# Substitutions in a helical minibinder against Factor VIII intron 22 protein

A loop tryptophan was the most distinctive residue of this site on the vertebrate Factor VIII intron 22 protein, sitting beside a helical surface of mixed hydrophobic, polar and acidic side chains. A script made substitutions in a 65-residue minibinder facing that surface. All structures and binding effects described here were computed, and none was measured.

Target sequence: MEFNSDKCEEMNKPGEASVHFQRAAELQSQVPIECLLSLGKVATCKIITRDYDGALAVFTEMQLLAQEKGLQVQGTCTPVGAFMDVIARCEVSRVLLLMLLQPPPQKLLPEHAQTLEKYDWESFDSHSQVNYLPENVFLLLQSVVMACQEKDLESLKVLQVELWPLLTPEQNHLLHLVLQEVLAPSGRGV

Starting binder: NNLTPEELAESIREGLIRARKVFNMRVQLAFIRFGNGKISEAELAQAVADEAARLERRAREILAQ

Predicted complex (target, then binder):
């Protein structure tokens, strides 16, 4: 009883867990990579609670912080690759969340518009702006953005298969939600 | 719908540009799958032919509006 009770106190409610992870991130401001890991848990909790606008905001904050701190801590014992991994996670997750939320042009924040411009088909030198993504991930994600714009469910199903081994379980969940939104627009999140 | 001639011409032009972009994207996806060993050379050729036919059908639809 007592032993099992102690194990059951941990992380039972994602909304409450989000608050605890947010406070942890604030206390970790002097250790950037640990702060980012805590924010990553906040973002996960927001996805679980279907707060997709909130998750998008957290990933956007994370990406800006990781890009800023990654340059500042280069040459320290903190691995540069860890910051690149955070940036890559945030980029993919933000694109998928934007495809899920489908904000109208008047609600599309400048930072989100700048992100989506990188995936515009025929944009000059687009992949160089996201060099933290493998080229195959970038091209497939670019195709997801186009397929969503065209409501091309046939292509989205193929893209989901090709992306499956390249994405995290959380990202694959987001992509599944994107496909469901294209198939049967519900106004979810709006 | 009551589009002006200028609005209709622009709608047609934009539609054809988008249709070509979709064709290019789908052909690129087929080449990626071929390079990954997911489809054969014959399947790639068929996929390209299918996408060309889809583009032609879509172009006819846009021009008929």
């Amino acid at each position: 009883m007592e032993f099992n009770s102690d194990k059951c106190e941990e992380m039972n409610k994602p909304g409450e867990a989000s608050v605890h992870f947010q406070r942890a991130a604030e206390l970790q401001s002097q250790v950037p990579i640990e702060c980012l890991l805590s924010l990553g848990k906040v973002a996960t909790c927001k996805i679980i609670t279907r707060d997709y606008d909130g998750a998008l905001a957290v990933f956007t904050e994370m990406q800006l912080l990781a890009q800023e701190k990654g340059l500042q801590v280069q040459g320290t014992c903190t691995p540069v690759g860890a910051f690149m991994d955070v940036i890559a996670r945030c980029e993919v997750s933000r694109v998928l969340l934007l495809m899920l939320l489908q904000p109208p042009p008047q609600k599309l924040l400048p930072e989100h518009a700048q992100t989506l411009e990188k995936y515009d088909w025929e944009s000059f030198d687009s992949h160089s702006q996201v060099n933290y993504l493998p080229e195959n991930v970038f091209l497939l994600l670019q195709s997801v953005v186009m397929a969503c714009q065209e409501k091309d469910l046939e292509s989205l199903k193929v893209l989901q298969v090709e992306l499956w081994p390249l994405l995290t379980p959380e990202q694959n969940h987001l992509l599944h939600l994107v496909l469901q939104e294209v198939l049967a627009p519900s106004g979810r999140g709006v | 719908n009551n589009l002006t001639p200028e609005e209709l011409a622009e709608s047609i032009r934009e539609g054809l540009i988008r249709a070509r972009k979709v064709f290019n994207m789908r052909v690129q996806l087929a080449f990626i799958r071929f390079g990954n060993g997911k489809i054969s050379e014959a399947e790639l050729a068929q996929a390209v032919a299918d996408e060309a036919a889809r583009l032609e059908r879509r172009a006819r639809e846009i021009l008929a509006q």

The binder presented its first helix to the site, with K21, N24, M25 and Q28 gathered around that tryptophan, W121. Throughout, residues numbered above 100 belong to the target and the rest to the binder. Each trial was built on the current lead, meaning the best design up to that point, and compared with it.

## Trial 1: K38H

Binder K38, in the loop after helix 1, formed a salt bridge with target E162. Predicted affinity with K38H was an improvement over the starting design.

The histidine hydrogen-bonded to E162 and also packed against it, which may have been worth more than an ion pair made by a flexible lysine. K38H was carried forward.

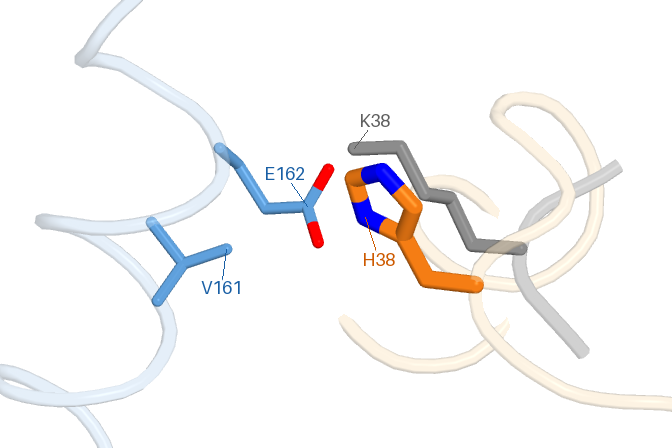
K38H beside target V161 and E162, with the old side chain in gray, the new one in orange and target residues in blue. These views use one predicted model apiece and draw its polar contacts as dashes; the text goes by what most predictions agree on, which may be fewer bonds.

## Trial 2: R18K+L29W+R33N

Along helix 1, R18 paired with target E150, L29 lay against V158 and L159, and R33 rested on V158 and E162. With R18K+L29W+R33N in place, the modelled binder fell far short of the current lead.

No reliable bound arrangement emerged. Tryptophan may have been too bulky for the leucine's spot, though the three substitutions could not be judged separately.

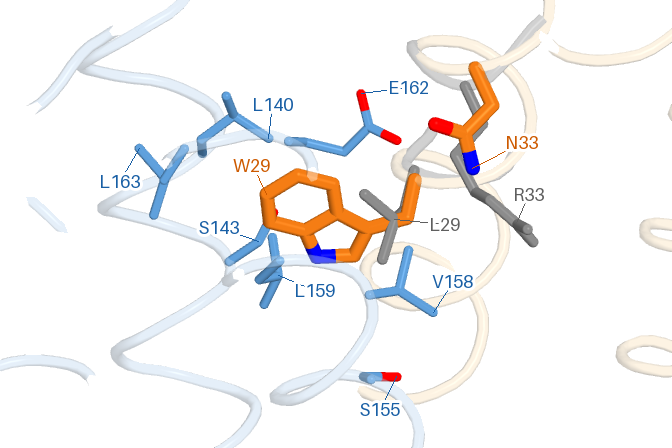
L29W and R33N, laid onto the earlier design's pose, near target V158, L159 and E162.

## Trial 3: A19L

A19 sat in helix 1 without a persistent target contact. Binding of the A19L variant was predicted to be weaker than that of the current lead.

The leucine did not engage the target either, so the contacts left this decline unexplained.

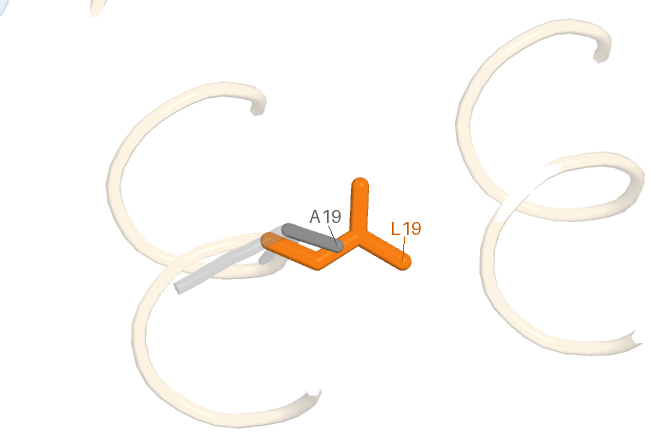
A19L, with no target residue close enough to be drawn.

## Trial 4: R26Q+L29S+R33K

R26, in helix 1, formed salt bridges with target D152 and E154, while L29 covered V158 and L159, and R33 touched V158 and E162. R26Q+L29S+R33K was expected to leave the binder far less able to bind.

The variant could not be placed on the target with confidence. Losing a positive charge and a hydrophobic side chain together was a plausible cause, with each one's share unknown.

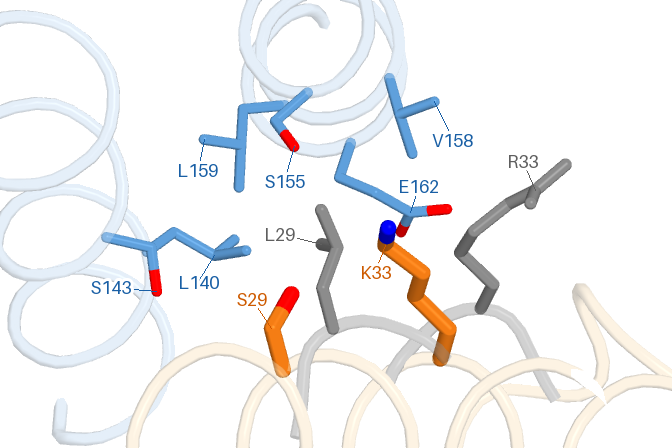
L29S and R33K near target S155, V158, L159 and E162.

## Trial 5: R26H

This time R26, the partner of target D152 and E154, was changed alone. Computed affinity with R26H showed a decline from the current lead.

Histidine hydrogen-bonded to D152 and S155, but the salt bridges were gone. Being shorter and mostly neutral, it probably complemented this acidic patch less well than arginine.

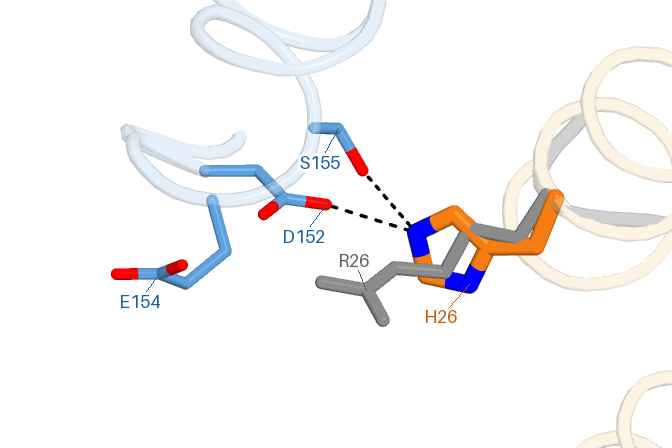
R26H with target D152, E154 and S155.

## Trial 6: M25E

M25 lay midway along the binding face of helix 1, nestled among target W121, S143, M146 and A147. With M25E in place, the binder was predicted to underperform the current lead by a wide margin.

The model gave no dependable binding mode. Burying a carboxylate in largely nonpolar surroundings means stripping its water with little compensation, which likely explained the loss.

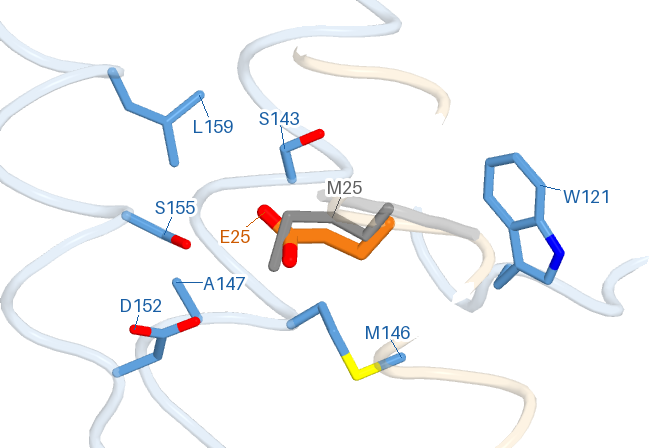
M25E among target W121, S143, M146 and A147.

## Trial 7: M25R+R26N+I32K

M25 contacted the target patch around W121 and M146, R26 paired with D152 and E154, and I32, farther along helix 1, touched L140. Binding of the M25R+R26N+I32K variant was computed to be far weaker than that of the current lead.

Its position on the target was uncertain. A charge at 25 and the loss of arginine at 26 echoed the preceding trials, but I32K could also have contributed.

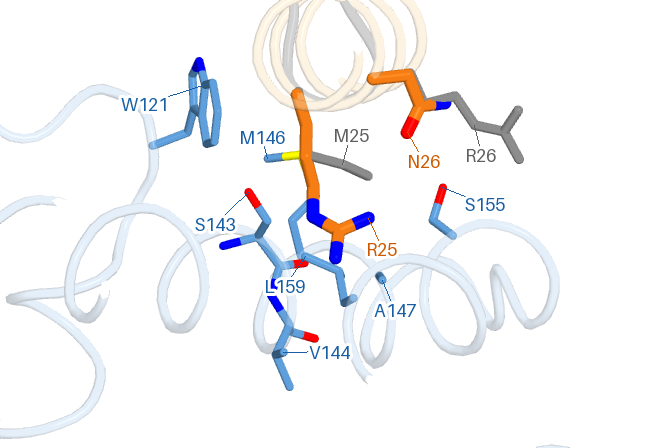
M25R and R26N, laid onto the earlier design's pose, near target W121, M146, A147 and S155.

## Trial 8: Q28R

Q28, in helix 1, leaned on target W121 and L139. Q28R was predicted to leave the binder better able to bind.

Arginine kept that packing and added hydrogen bonds to Q142, S143 and the backbone of L139. Its long stem apparently preserved the nonpolar contact while bringing the guanidinium group within reach of these acceptors. Q28R joined K38H in the current lead.

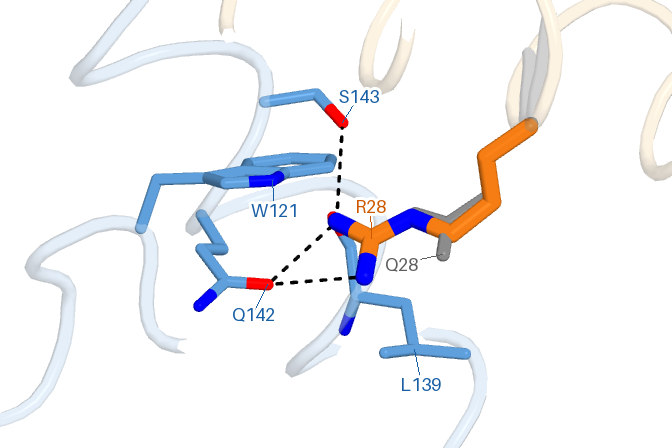
Q28R with target W121, L139, Q142 and S143.

## Trial 9: H38Y

Loop residue H38 both packed against target E162 and hydrogen-bonded to it. Predicted affinity with H38Y dropped steeply from that of the current lead.

Tyrosine retained only the packing. Elsewhere, R28 lost its hydrogen bonds to S143 and the L139 backbone, and I32 came away from L140. The larger ring may have shifted the way helix 1 sat on the target.

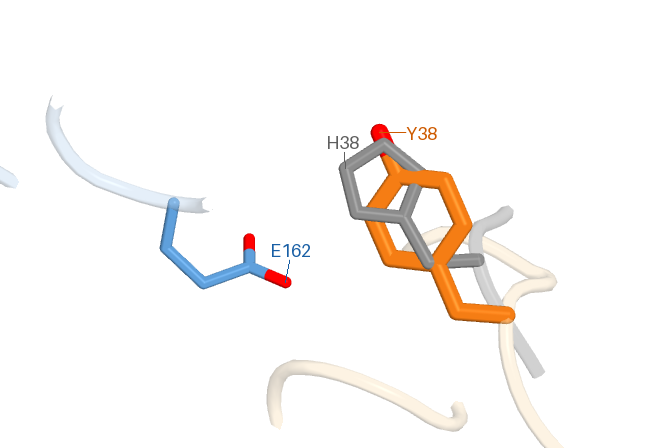
H38Y next to target E162.

## Trial 10: V22M+R26E+R33K

In helix 1, V22 touched target E150, R26 engaged D152, E154 and S155, and R33 lay on V158 and E162. With V22M+R26E+R33K in place, the modelled binder did far worse than the current lead.

No trustworthy complex was obtained. Repulsion between E26 and the target's acidic patch was a natural suspect, although this trial did not isolate it.

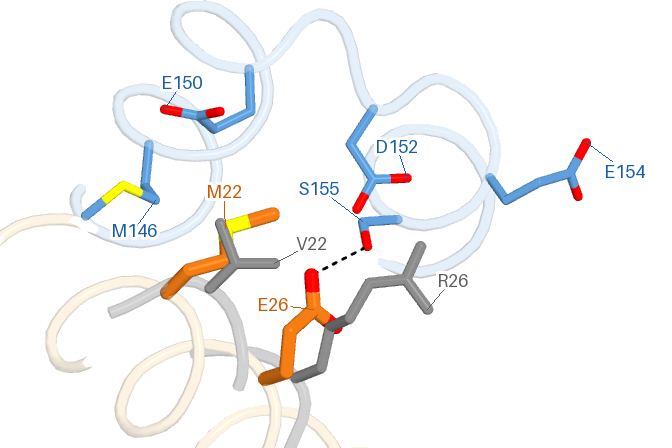
R26E and V22M near target E150, D152, E154 and S155.

## Trial 11: R54E

R54 reached from helix 2 to form a salt bridge with target E154. Predicted binding of the R54E variant was roughly on par with that of the current lead.

Glutamate made no lasting target contact. R26 also lost its links to E154 and S155, and M25 stopped touching S155. These contacts seemed dispensable, perhaps because R26 still held D152. The substitution was not kept.

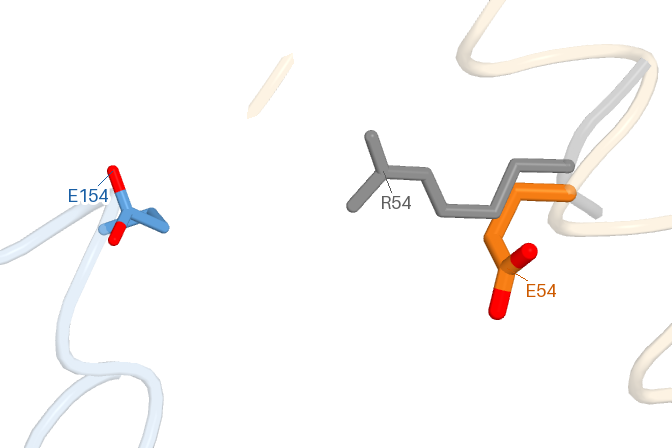
R54E with target E154.

## Trial 12: A19L+A49Q+R54E

Neither A19 in helix 1 nor A49 in helix 2 consistently touched the target, whereas R54 paired with E154. A19L+A49Q+R54E was expected to leave the binder about as able to bind as the current lead.

None of the new side chains settled against the target, and R26 again let go of E154 and S155. The contacts did not show why A19L, unfavorable earlier on its own, was tolerated here. The current lead stayed unchanged.

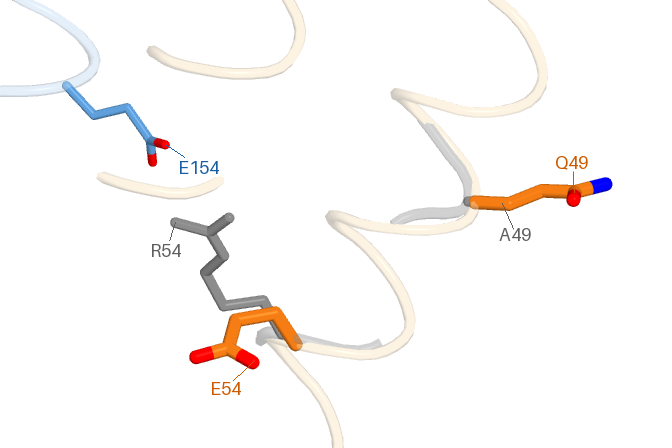
R54E and A49Q, shown with target E154.

## Trial 13: N36Y

N36, at the end of helix 1, hydrogen-bonded to target E162. Computed affinity with N36Y showed a large decline from the current lead.

Tyrosine bonded to target N136 instead, and I32 gained contact with L139. These additions apparently could not replace the short amide's bond to E162, or the ring's bulk carried a cost of its own.

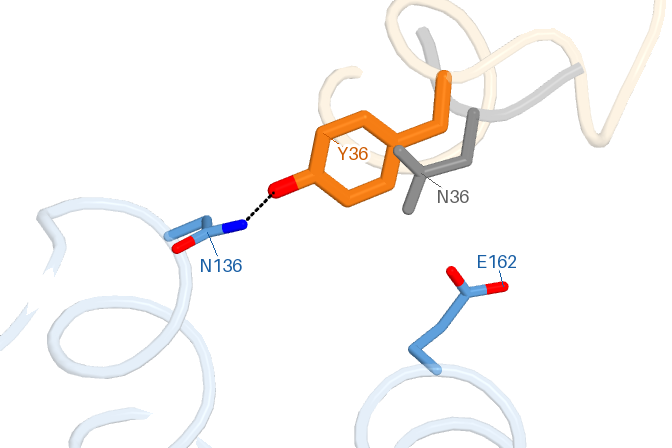
N36Y with target N136 and E162.

## Trial 14: V22H+N24W+R26F

On helix 1, V22 met target E150, N24 met W121, and R26 engaged D152, E154 and S155. With V22H+N24W+R26F in place, the binder was predicted to trail the current lead badly.

It found no well-defined place on the target. The new rings may have crowded the interface, and phenylalanine offered the acidic patch neither charge nor hydrogen bonds.

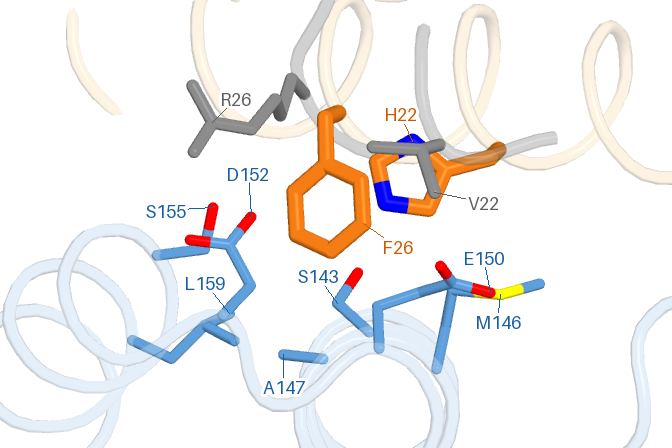
R26F and V22H near target M146, E150, D152 and S155.

## Trial 15: R26S

R26 formed salt bridges with target D152 and E154 and a hydrogen bond with S155. Modelled binding of the R26S variant was far weaker than that of the current lead.

This substitution alone left the bound arrangement unresolved. Serine was uncharged and probably too short to supply even the hydrogen bonds that histidine had made.

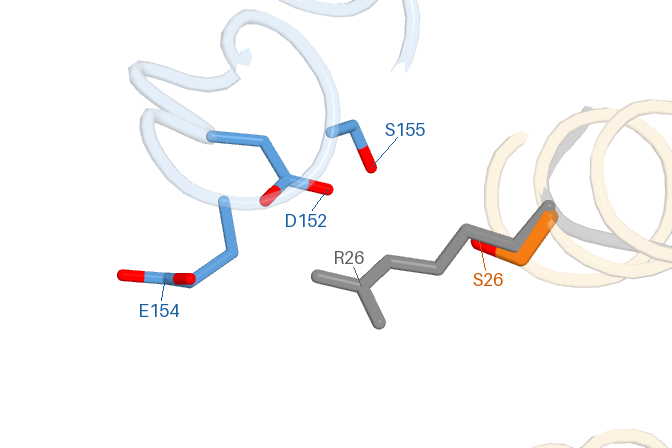
R26S with target D152, E154 and S155.

## Trial 16: N24L+R33Q+R60E

In helix 1, N24 rested on target W121 and R33 on V158 and E162, while R60 in helix 2 had no regular target partner. N24L+R33Q+R60E was predicted to leave the binder better able to bind than the current lead.

L24 and Q33 kept the same partners, E60 stayed out of the interface, and M25 lost its contact with S155. Leucine may have suited the indole ring better than asparagine, and glutamine seemed sufficient for the packing at 33, but no single substitution could be credited. All three were kept.

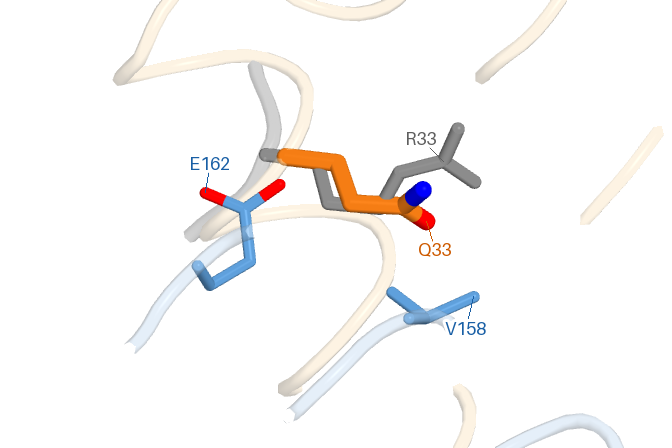
R33Q against target V158 and E162.

## The resulting design: N24L+Q28R+R33Q+K38H+R60E

The trial 16 variant was the best overall. It was predicted to bind far better than the starting design, and its interface was modelled with confidence.

Final binder: NNLTPEELAESIREGLIRARKVFLMRVRLAFIQFGNGHISEAELAQAVADEAARLERRAEEILAQ

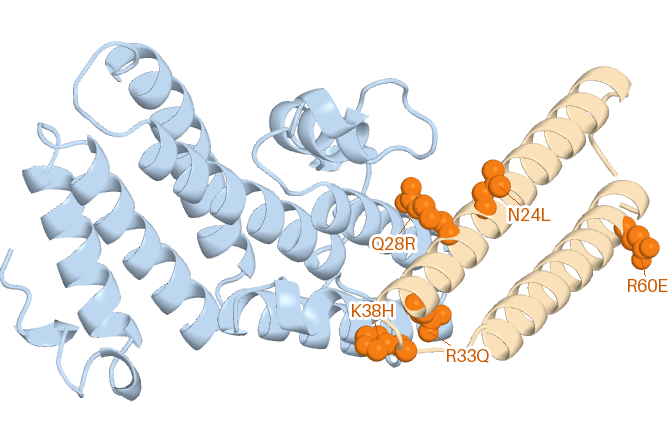
The whole final complex, with the target in pale blue, the binder in pale orange and the side chains that differ from the start as orange spheres.

## What this target wanted from a binder

The predictions favored a helix with a hydrophobic center: methionine at 25 against target W121, M146 and A147, supported by L24 on W121, L29 on V158 and L159, and I32 on L140. Those supporting positions were only changed in combinations, so their individual preferences remained less certain.

Around that center, the predictions favored arginine at 26 for target D152, arginine at 28 for Q142, S143 and the L139 backbone, and compact hydrogen-bond donors, N36 and H38, for E162. Position 33 did not require a positive charge, and salt bridges to E154 appeared optional.

The substitutions to avoid, on these predictions, were a charge at 25, a shorter uncharged or acidic residue at 26, and tyrosine at 36 or 38.